Student: The target is 5-formyltetrahydrofolate cyclo-ligase from Hyphomicrobiales.

Target sequence: MTSQDIENDELKLAKRAVRKAGLAARATLSPIERIERSLALVDFVEELGVEPGSVIAGFWPIRDEVDPRPLMDALAKAGSSLCLPVVTGDDLVFRRLEKGGPLEPAGFGSMAPGPEADVVHPNVVLVPLSAFDRNCNRIGYGKGFYDRALSDLEKLTDLTAIGVAFAVQEVEEVPMEPHDRQLDGILTDRGLLKAGD

Starting minibinder sequence: MKTEEEIFTEFLLEVLRMAERRDITSRDLLLFIADLFAKAFVQEIAPEGSPEHKEKLKKYKKLAKKIGEEYYEEIEKRRQ

A model of the two together, with the target as the first chain:
Amino acid sequence: MTSQDIENDELKLAKRAVRKAGLAARATLSPIERIERSLALVDFVEELGVEPGSVIAGFWPIRDEVDPRPLMDALAKAGSSLCLPVVTGDDLVFRRLEKGGPLEPAGFGSMAPGPEADVVHPNVVLVPLSAFDRNCNRIGYGKGFYDRALSDLEKLTDLTAIGVAFAVQEVEEVPMEPHDRQLDGILTDRGLLKAGD
Amino acid sequence: MKTEEEIFTEFLLEVLRMAERRDITSRDLLLFIADLFAKAFVQEIAPEGSPEHKEKLKKYKKLAKKIGEEYYEEIEKRRQ
């Protein structure tokens, strides 16, 4: 075992510990508190600065995640179109979400538009996460889907990536590897935290 | 002393007012929020696995739909 292997193992353990801490903090919220704090996201729609005509990728909340759908509705009313991720192989594909359109299971207990819906390329992505820090670094669920999707989308558009979570999921420091992407902001029930602030 | 149903109704109405203050007024979204509240309420009073869970869930999902429909109808009356 080399010194590099020992450092990599320590980093993996640190990331797991931070993920567990963020998820444990989230689990302290009652189901009713989660509804209330998810609704509070709507208070910050104008602060997001999303221009009309943007294509926004939301997500379907699973387990006890923050529910971004009231926020997504507010963004659509402000002139954006919406899409949702679908797992295809090892990657995410984003399918256009129409008001009242049919939804089907999309993996992990989520729902999304079916294969007849248009594939689109969002320029704003709402990113689910387990933990974040004040530098807008995040820990996801460990599958790398969003890291790859953000990398691909950045080649196509001037991308804005905003983590969405409950404020209680904030940790002091997220362990980062050189290739980990800092988000542009984190939106919580307490407001928008911007990278660089 | 308030009944379980009265407590449920009061809290659900407050959640629906929170949604309305944020201009969340579509029928489908209000009913969706009401359904989420019913699930949350039942998980608190009779968690999954308890003997009365299924019965209470059926009861409170039905009550939530009724309250959500009435709330939406009141919003629509104010718009006219």

Tutor: The structures are predictions, and every change in binding is a computer model's assessment of them, not a measurement.

Student: The first candidate is D23P. Asp23 sits in a binder loop, where its backbone hydrogen-bonds to the target's Lys77. What does proline do there?

Tutor: It is predicted to destabilize the complex, so the starting sequence remains the working design. The model cannot place this candidate reliably, which leaves its contacts unknown. Proline restricts the backbone and has no amide hydrogen, so it may disturb the loop shape that meets Lys77.

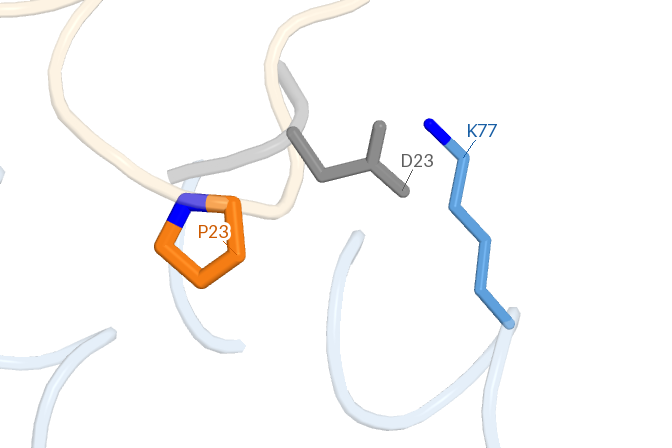
D23P beside target Lys77, with the old side chain in gray, the new one in orange and the target in blue. Each close-up shows one of several predicted models, with close polar atoms joined by dashes; the description keeps to bonds found in a majority of the models.

Student: What about R22V? Arg22, on the binder's first helix, lies against target Leu39 and Val42, hydrogen-bonds to the Leu39 backbone and forms a salt bridge with Asp43.

Tutor: This substitution is predicted to destabilize the complex severely, and Arg22 stays. No dependable bound arrangement emerges. Valine is short and nonpolar, so it presumably loses both of arginine's polar interactions, along with the reach needed for packing.

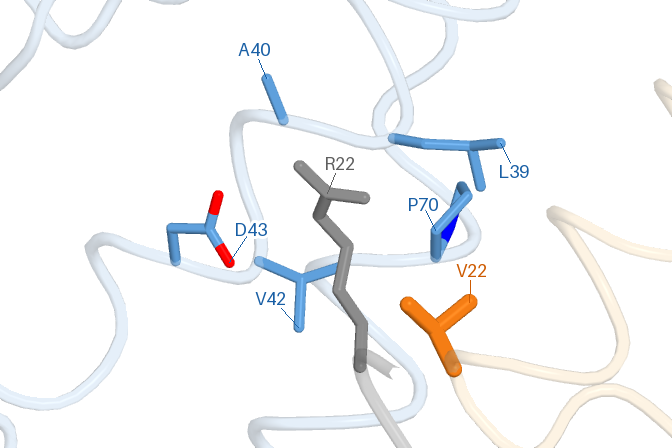
R22V with target Leu39, Ala40, Val42, Asp43 and Pro70.

Student: R22Y replaces the same arginine, with its links to target Leu39, Val42 and Asp43. How does tyrosine compare?

Tutor: Tyrosine is also predicted to destabilize the complex greatly, and is set aside. Its placement is uncertain too, but the two results suggest that bulk is not enough. Arginine combines a flexible stem that can pack with a positive tip that can pair with Asp43, and neither replacement offers both.

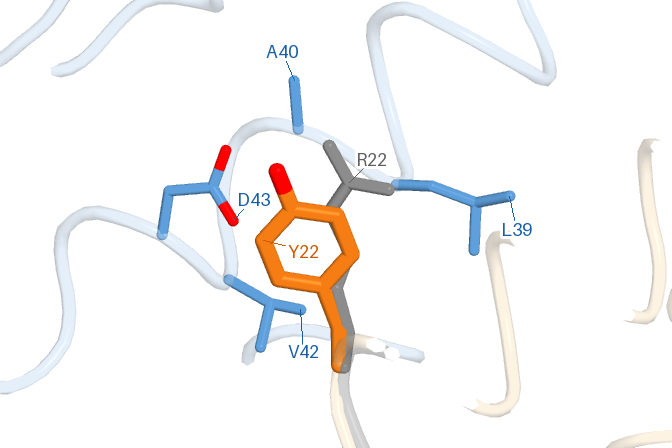
R22Y, laid onto the working design's pose, with target Leu39, Ala40, Val42 and Asp43.

Student: Ala19, on the binder's first helix, also rests against target Leu39. What happens with A19L?

Tutor: The larger side chain is predicted to destabilize the complex, so alanine is retained. There is no trustworthy structure to inspect. One possibility is that the helix sits so close to Leu39 that anything as big as leucine pushes the surfaces apart.

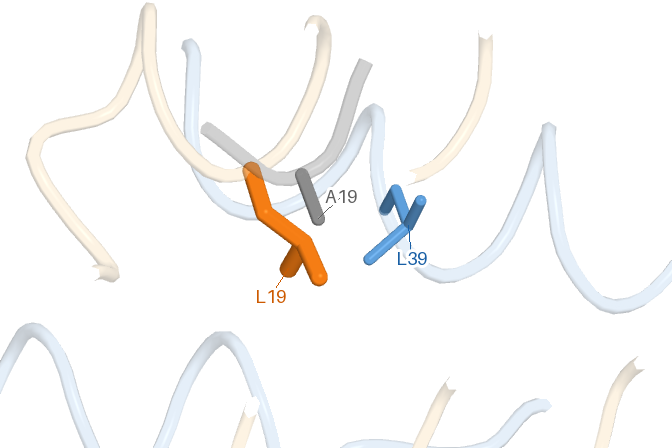
A19L next to target Leu39.

Student: On the binder's second helix, Phe37 contacts target Ile32. How does F37M fare?

Tutor: It is predicted to leave stability about the same, and the working design does not change. Methionine touches both Ile32 and Ile35 of the target. Its flexible chain seems an adequate stand-in for the ring, though reaching another residue brings no evident gain.

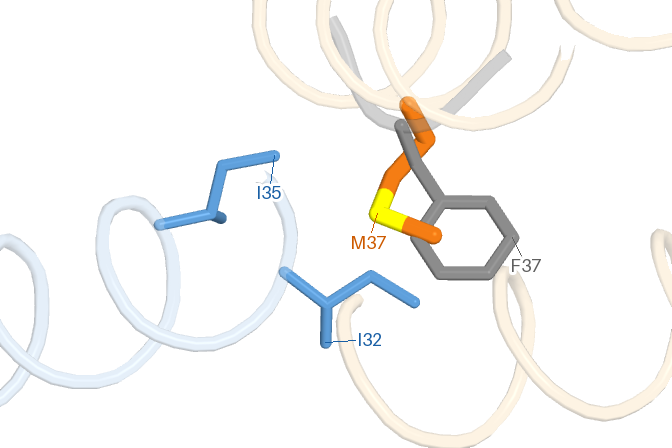
F37M with target Ile32 and Ile35.

Student: T25L changes a binder loop threonine that only grazes target Lys77. Does that matter?

Tutor: Essentially no change in stability is predicted, so Thr25 stays. Leucine makes the same glancing contact with Lys77. The position probably lies too near the edge of the interface for extra hydrophobic surface to be buried.

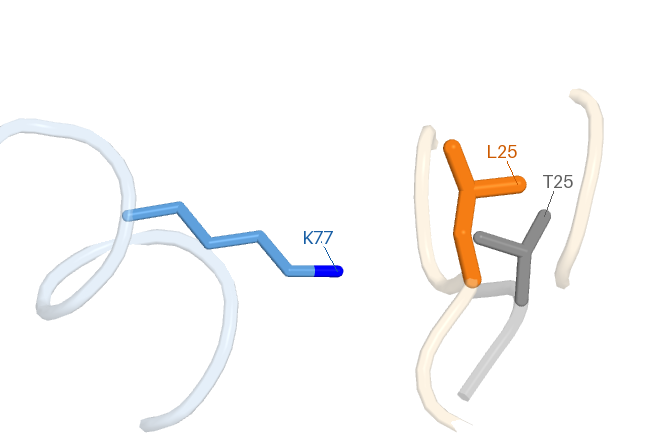
T25L near target Lys77.

Student: F37V returns to the binder's Phe37, which lies on target Ile32. What is the effect of valine?

Tutor: Valine is predicted to stabilize the complex, and this candidate becomes the working design. Val37 settles against target Ile35 instead of Ile32. Methionine also reaches Ile35 without benefit, so that contact alone is an unlikely explanation. A compact hydrophobic side chain may simply let the second helix seat more comfortably.

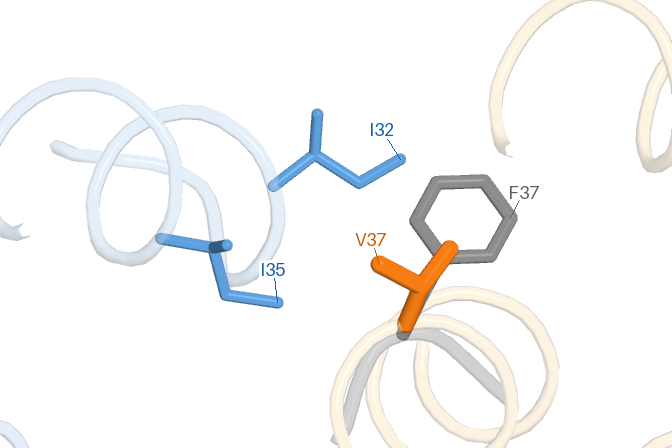
F37V with target Ile32 and Ile35.

Student: With Val37 in place, the neighboring binder residue Leu36 only brushes target Ile35, Asp67 and Arg69. What does L36Y do?

Tutor: It is predicted to destabilize the complex, so leucine is kept. Tyr36 does pack against Ile35, and the contacts do not account for the result. Perhaps a rigid ring with a polar hydroxyl costs more to accommodate than its packing repays.

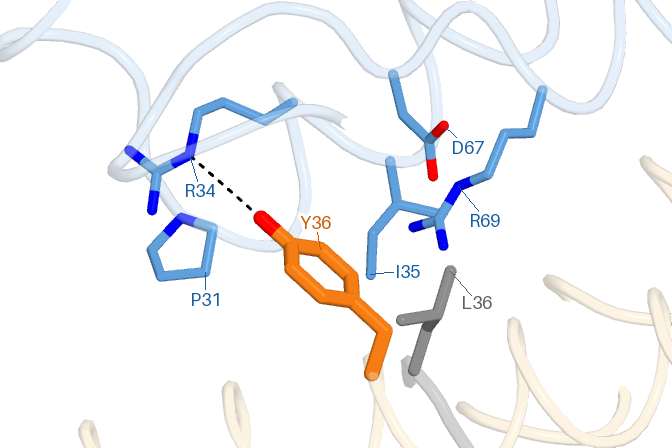
L36Y among target Pro31, Arg34, Ile35, Asp67 and Arg69.

Student: D23I/L36F alters two binder residues: Asp23, whose backbone bonds to target Lys77, and Leu36, in light contact with target Ile35, Asp67 and Arg69. How does the pair do?

Tutor: Together they are predicted to destabilize the complex sharply, and neither is carried forward. The bound arrangement is too uncertain to read, and the effect cannot be assigned to either substitution. Isoleucine removes a negative charge near Lys77, while phenylalanine may share tyrosine's difficulty fitting at position 36.

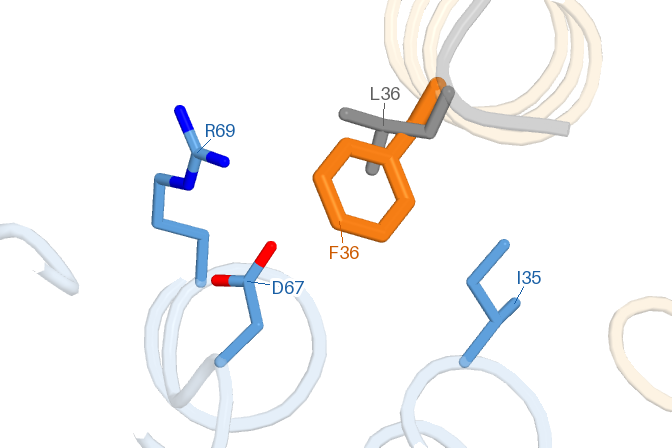
L36F, from D23I/L36F, with target Ile35, Asp67 and Arg69.

Student: Leu29, on the binder's second helix, presses against target Asp73. What about L29Q?

Tutor: This one is predicted to stabilize the complex, so Gln29 joins the working design. Glutamine makes only faint contact with Asp73. A likely reason for the gain is that leucine shields a charged group from water while offering nothing in return, whereas a polar side chain lets it stay hydrated.

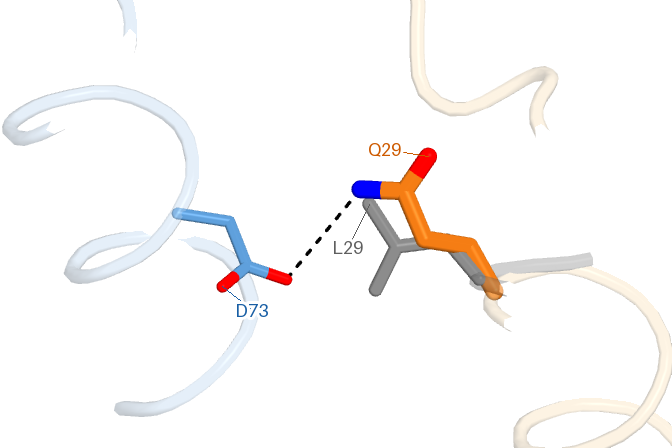
L29Q beside target Asp73.

Student: E14K reverses a charge on the binder's first helix, where Glu14 has no consistent contact with the target. What follows?

Tutor: The reversal is predicted to stabilize the complex and is adopted. Lys14 forms a salt bridge with target Glu36, although the binder's Phe11 loses its packing against target Ile32. Attraction probably replaces repulsion between two glutamates, which illustrates how a residue can matter without touching anything.

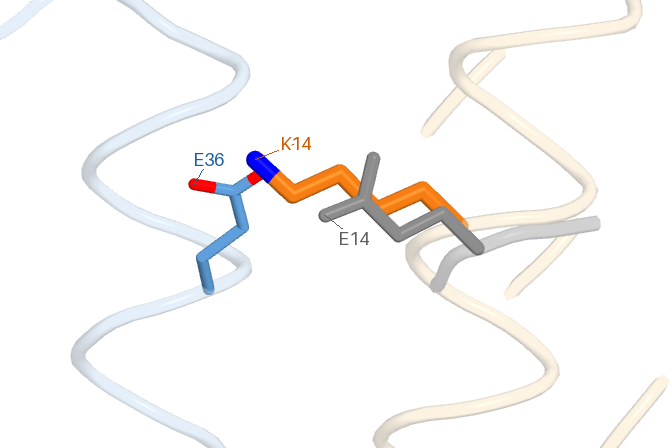
E14K with target Glu36.

Student: Glu44, on the binder's second helix, hydrogen-bonds to target Ser30 and lies against Pro31. How does E44N turn out?

Tutor: Asparagine is predicted to destabilize the complex by a wide margin, so Glu44 remains. Asn44 scarcely reaches Pro31, the Ser30 bond is gone, and the binder's Ala40 no longer packs against target Ile32. Glutamate's length and charge may both help anchor this end of the binder.

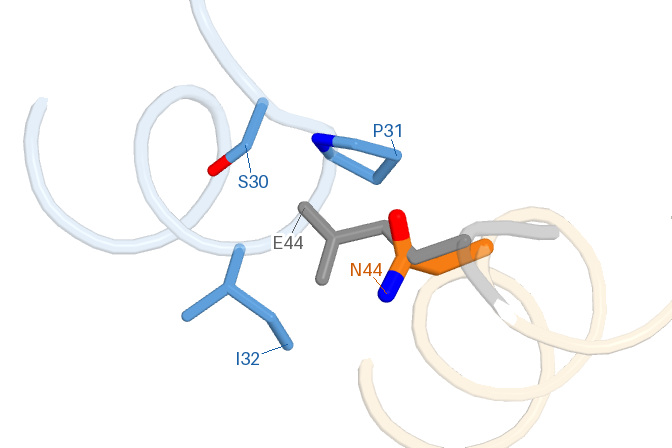
E44N with target Ser30, Pro31 and Ile32.

Student: Phe11, on the binder's first helix, now just skims target Ile32. What is the prediction for F11W?

Tutor: Tryptophan is predicted to stabilize the complex, and it enters the working design. Trp11 packs against Ile32, plausibly because its larger ring spans a gap that phenylalanine leaves. Elsewhere, the binder's Asp23 gains a salt bridge with target Lys77, so a small shift of the whole binder may contribute.

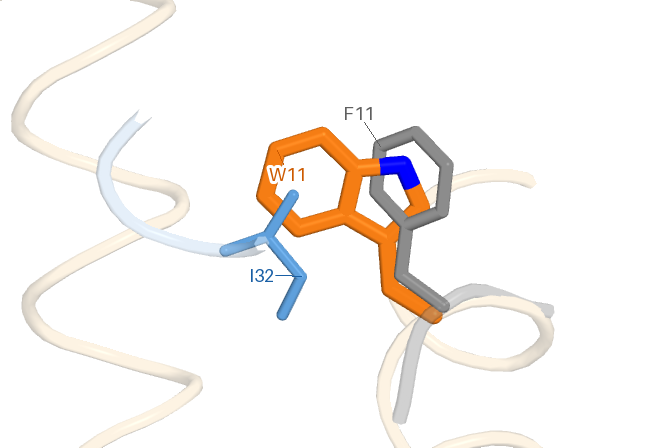
F11W next to target Ile32.

Student: W11K/K54E replaces that tryptophan, which rests on target Ile32, and also Lys54 on the binder's third helix, which has no lasting target contact. What comes of it?

Tutor: The combination is predicted to stabilize the complex, and both substitutions are kept. Lys11 still lies against Ile32, presumably through its hydrocarbon stem, while Glu54 finds no regular partner on the target. The binder's Val37 picks up packing against target Ile35 again, and its Glu44 now contacts Ile32 and hydrogen-bonds to that residue's backbone. The redistributed charges may improve how the binder sits, but neither substitution appears alone, so neither can take the credit.

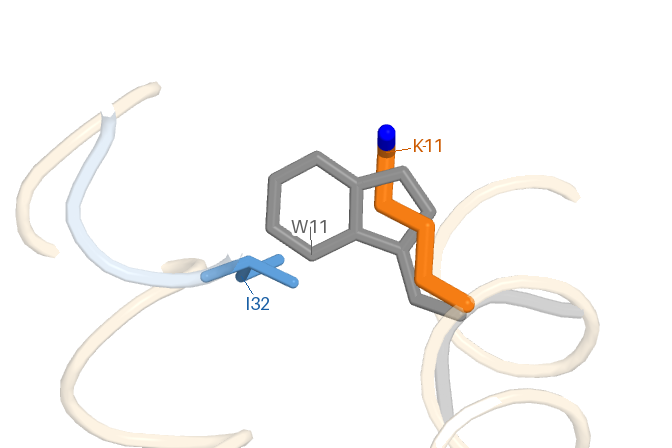
W11K, from W11K/K54E, with target Ile32.

Student: And K11M/E44I? The binder's Lys11 touches target Ile32, while its Glu44 packs against Pro31 and Ile32 and bonds to the Ile32 backbone.

Tutor: The complex is predicted to be about as stable as before, so the working design stands. Met11 keeps the Ile32 contact, and Ile44 lies on Pro31 without the hydrogen bond. The binder's Val37 and Phe41 lose their packing against target Ile35 and Ile32, respectively. Isoleucine may preserve packing on Pro31 that asparagine cannot, or methionine may offset a loss at position 44.

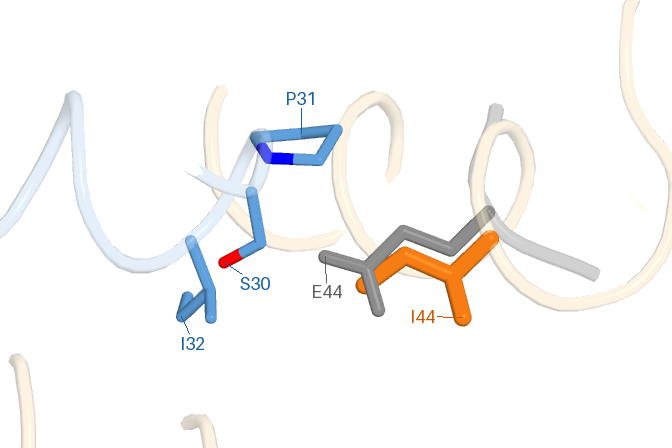
E44I, from K11M/E44I, with target Ser30, Pro31 and Ile32.

Student: D23E lengthens the binder's loop residue Asp23, now in a salt bridge with target Lys77. What does the extra carbon do?

Tutor: It is predicted to make little difference to stability, and Asp23 is retained. Glu23 has only a marginal contact with Lys77. Since the salt bridge disappears at no clear cost, it may contribute little, or a nearby negative charge may be enough.

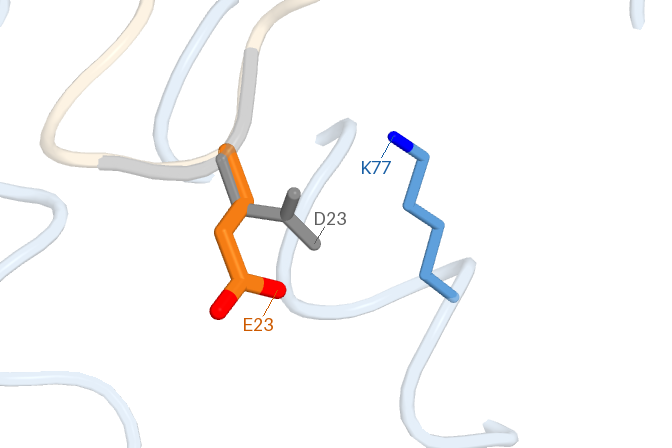
D23E near target Lys77.

Student: Which candidate ranks highest overall?

Tutor: The working design that comes out of W11K/K54E. Relative to the start it carries F11K/E14K/L29Q/F37V/K54E, a set predicted to stabilize the complex greatly, and its interface is modelled with confidence.

Final sequence: MKTEEEIFTEKLLKVLRMAERRDITSRDQLLFIADLVAKAFVQEIAPEGSPEHEEKLKKYKKLAKKIGEEYYEEIEKRRQ

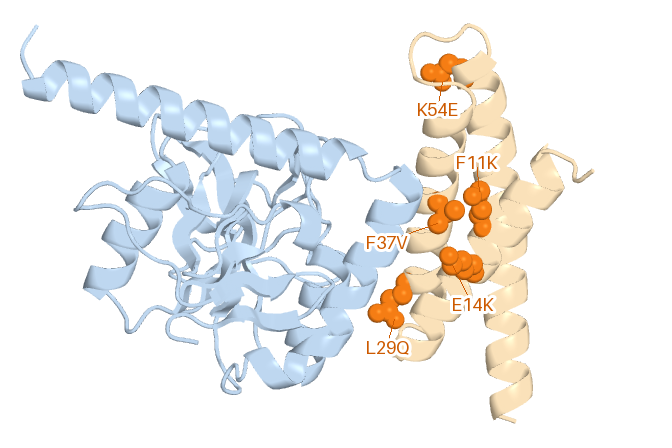
The whole final complex, with the target in pale blue, the binder in pale orange and the side chains that differ from the start as orange spheres.

Student: So what does this target want from a binder?

Tutor: On the binder's first helix, the predictions favor positive charges facing the target's acidic residues: Arg22 for Asp43 and Lys14 for Glu36, with Met18 also lying against Glu36. Arg22 looks especially important, since it engages target Leu39 and Val42 as well. In the binder's loop, either acidic residue at position 23 suits target Lys77.

Around the target's hydrophobic Pro31, Ile32 and Ile35, the predictions favor a compact valine at binder position 37 and a side chain at 11 that reaches Ile32, supported by the binder's Ala40, Phe41 and Gln43. Glutamate at binder position 44 supplies both packing and a hydrogen bond, though isoleucine is tolerated alongside Met11. Elsewhere on the second helix, Phe32 rests on target Arg69, and polar glutamine at 29 is preferred to leucine opposite target Asp73.

The binder changes they disfavor are valine or tyrosine at 22, proline at 23, asparagine at 44, and added bulk such as leucine at 19 or tyrosine at 36. In these models, matching charge and fitting the available space count for more than adding hydrophobic surface.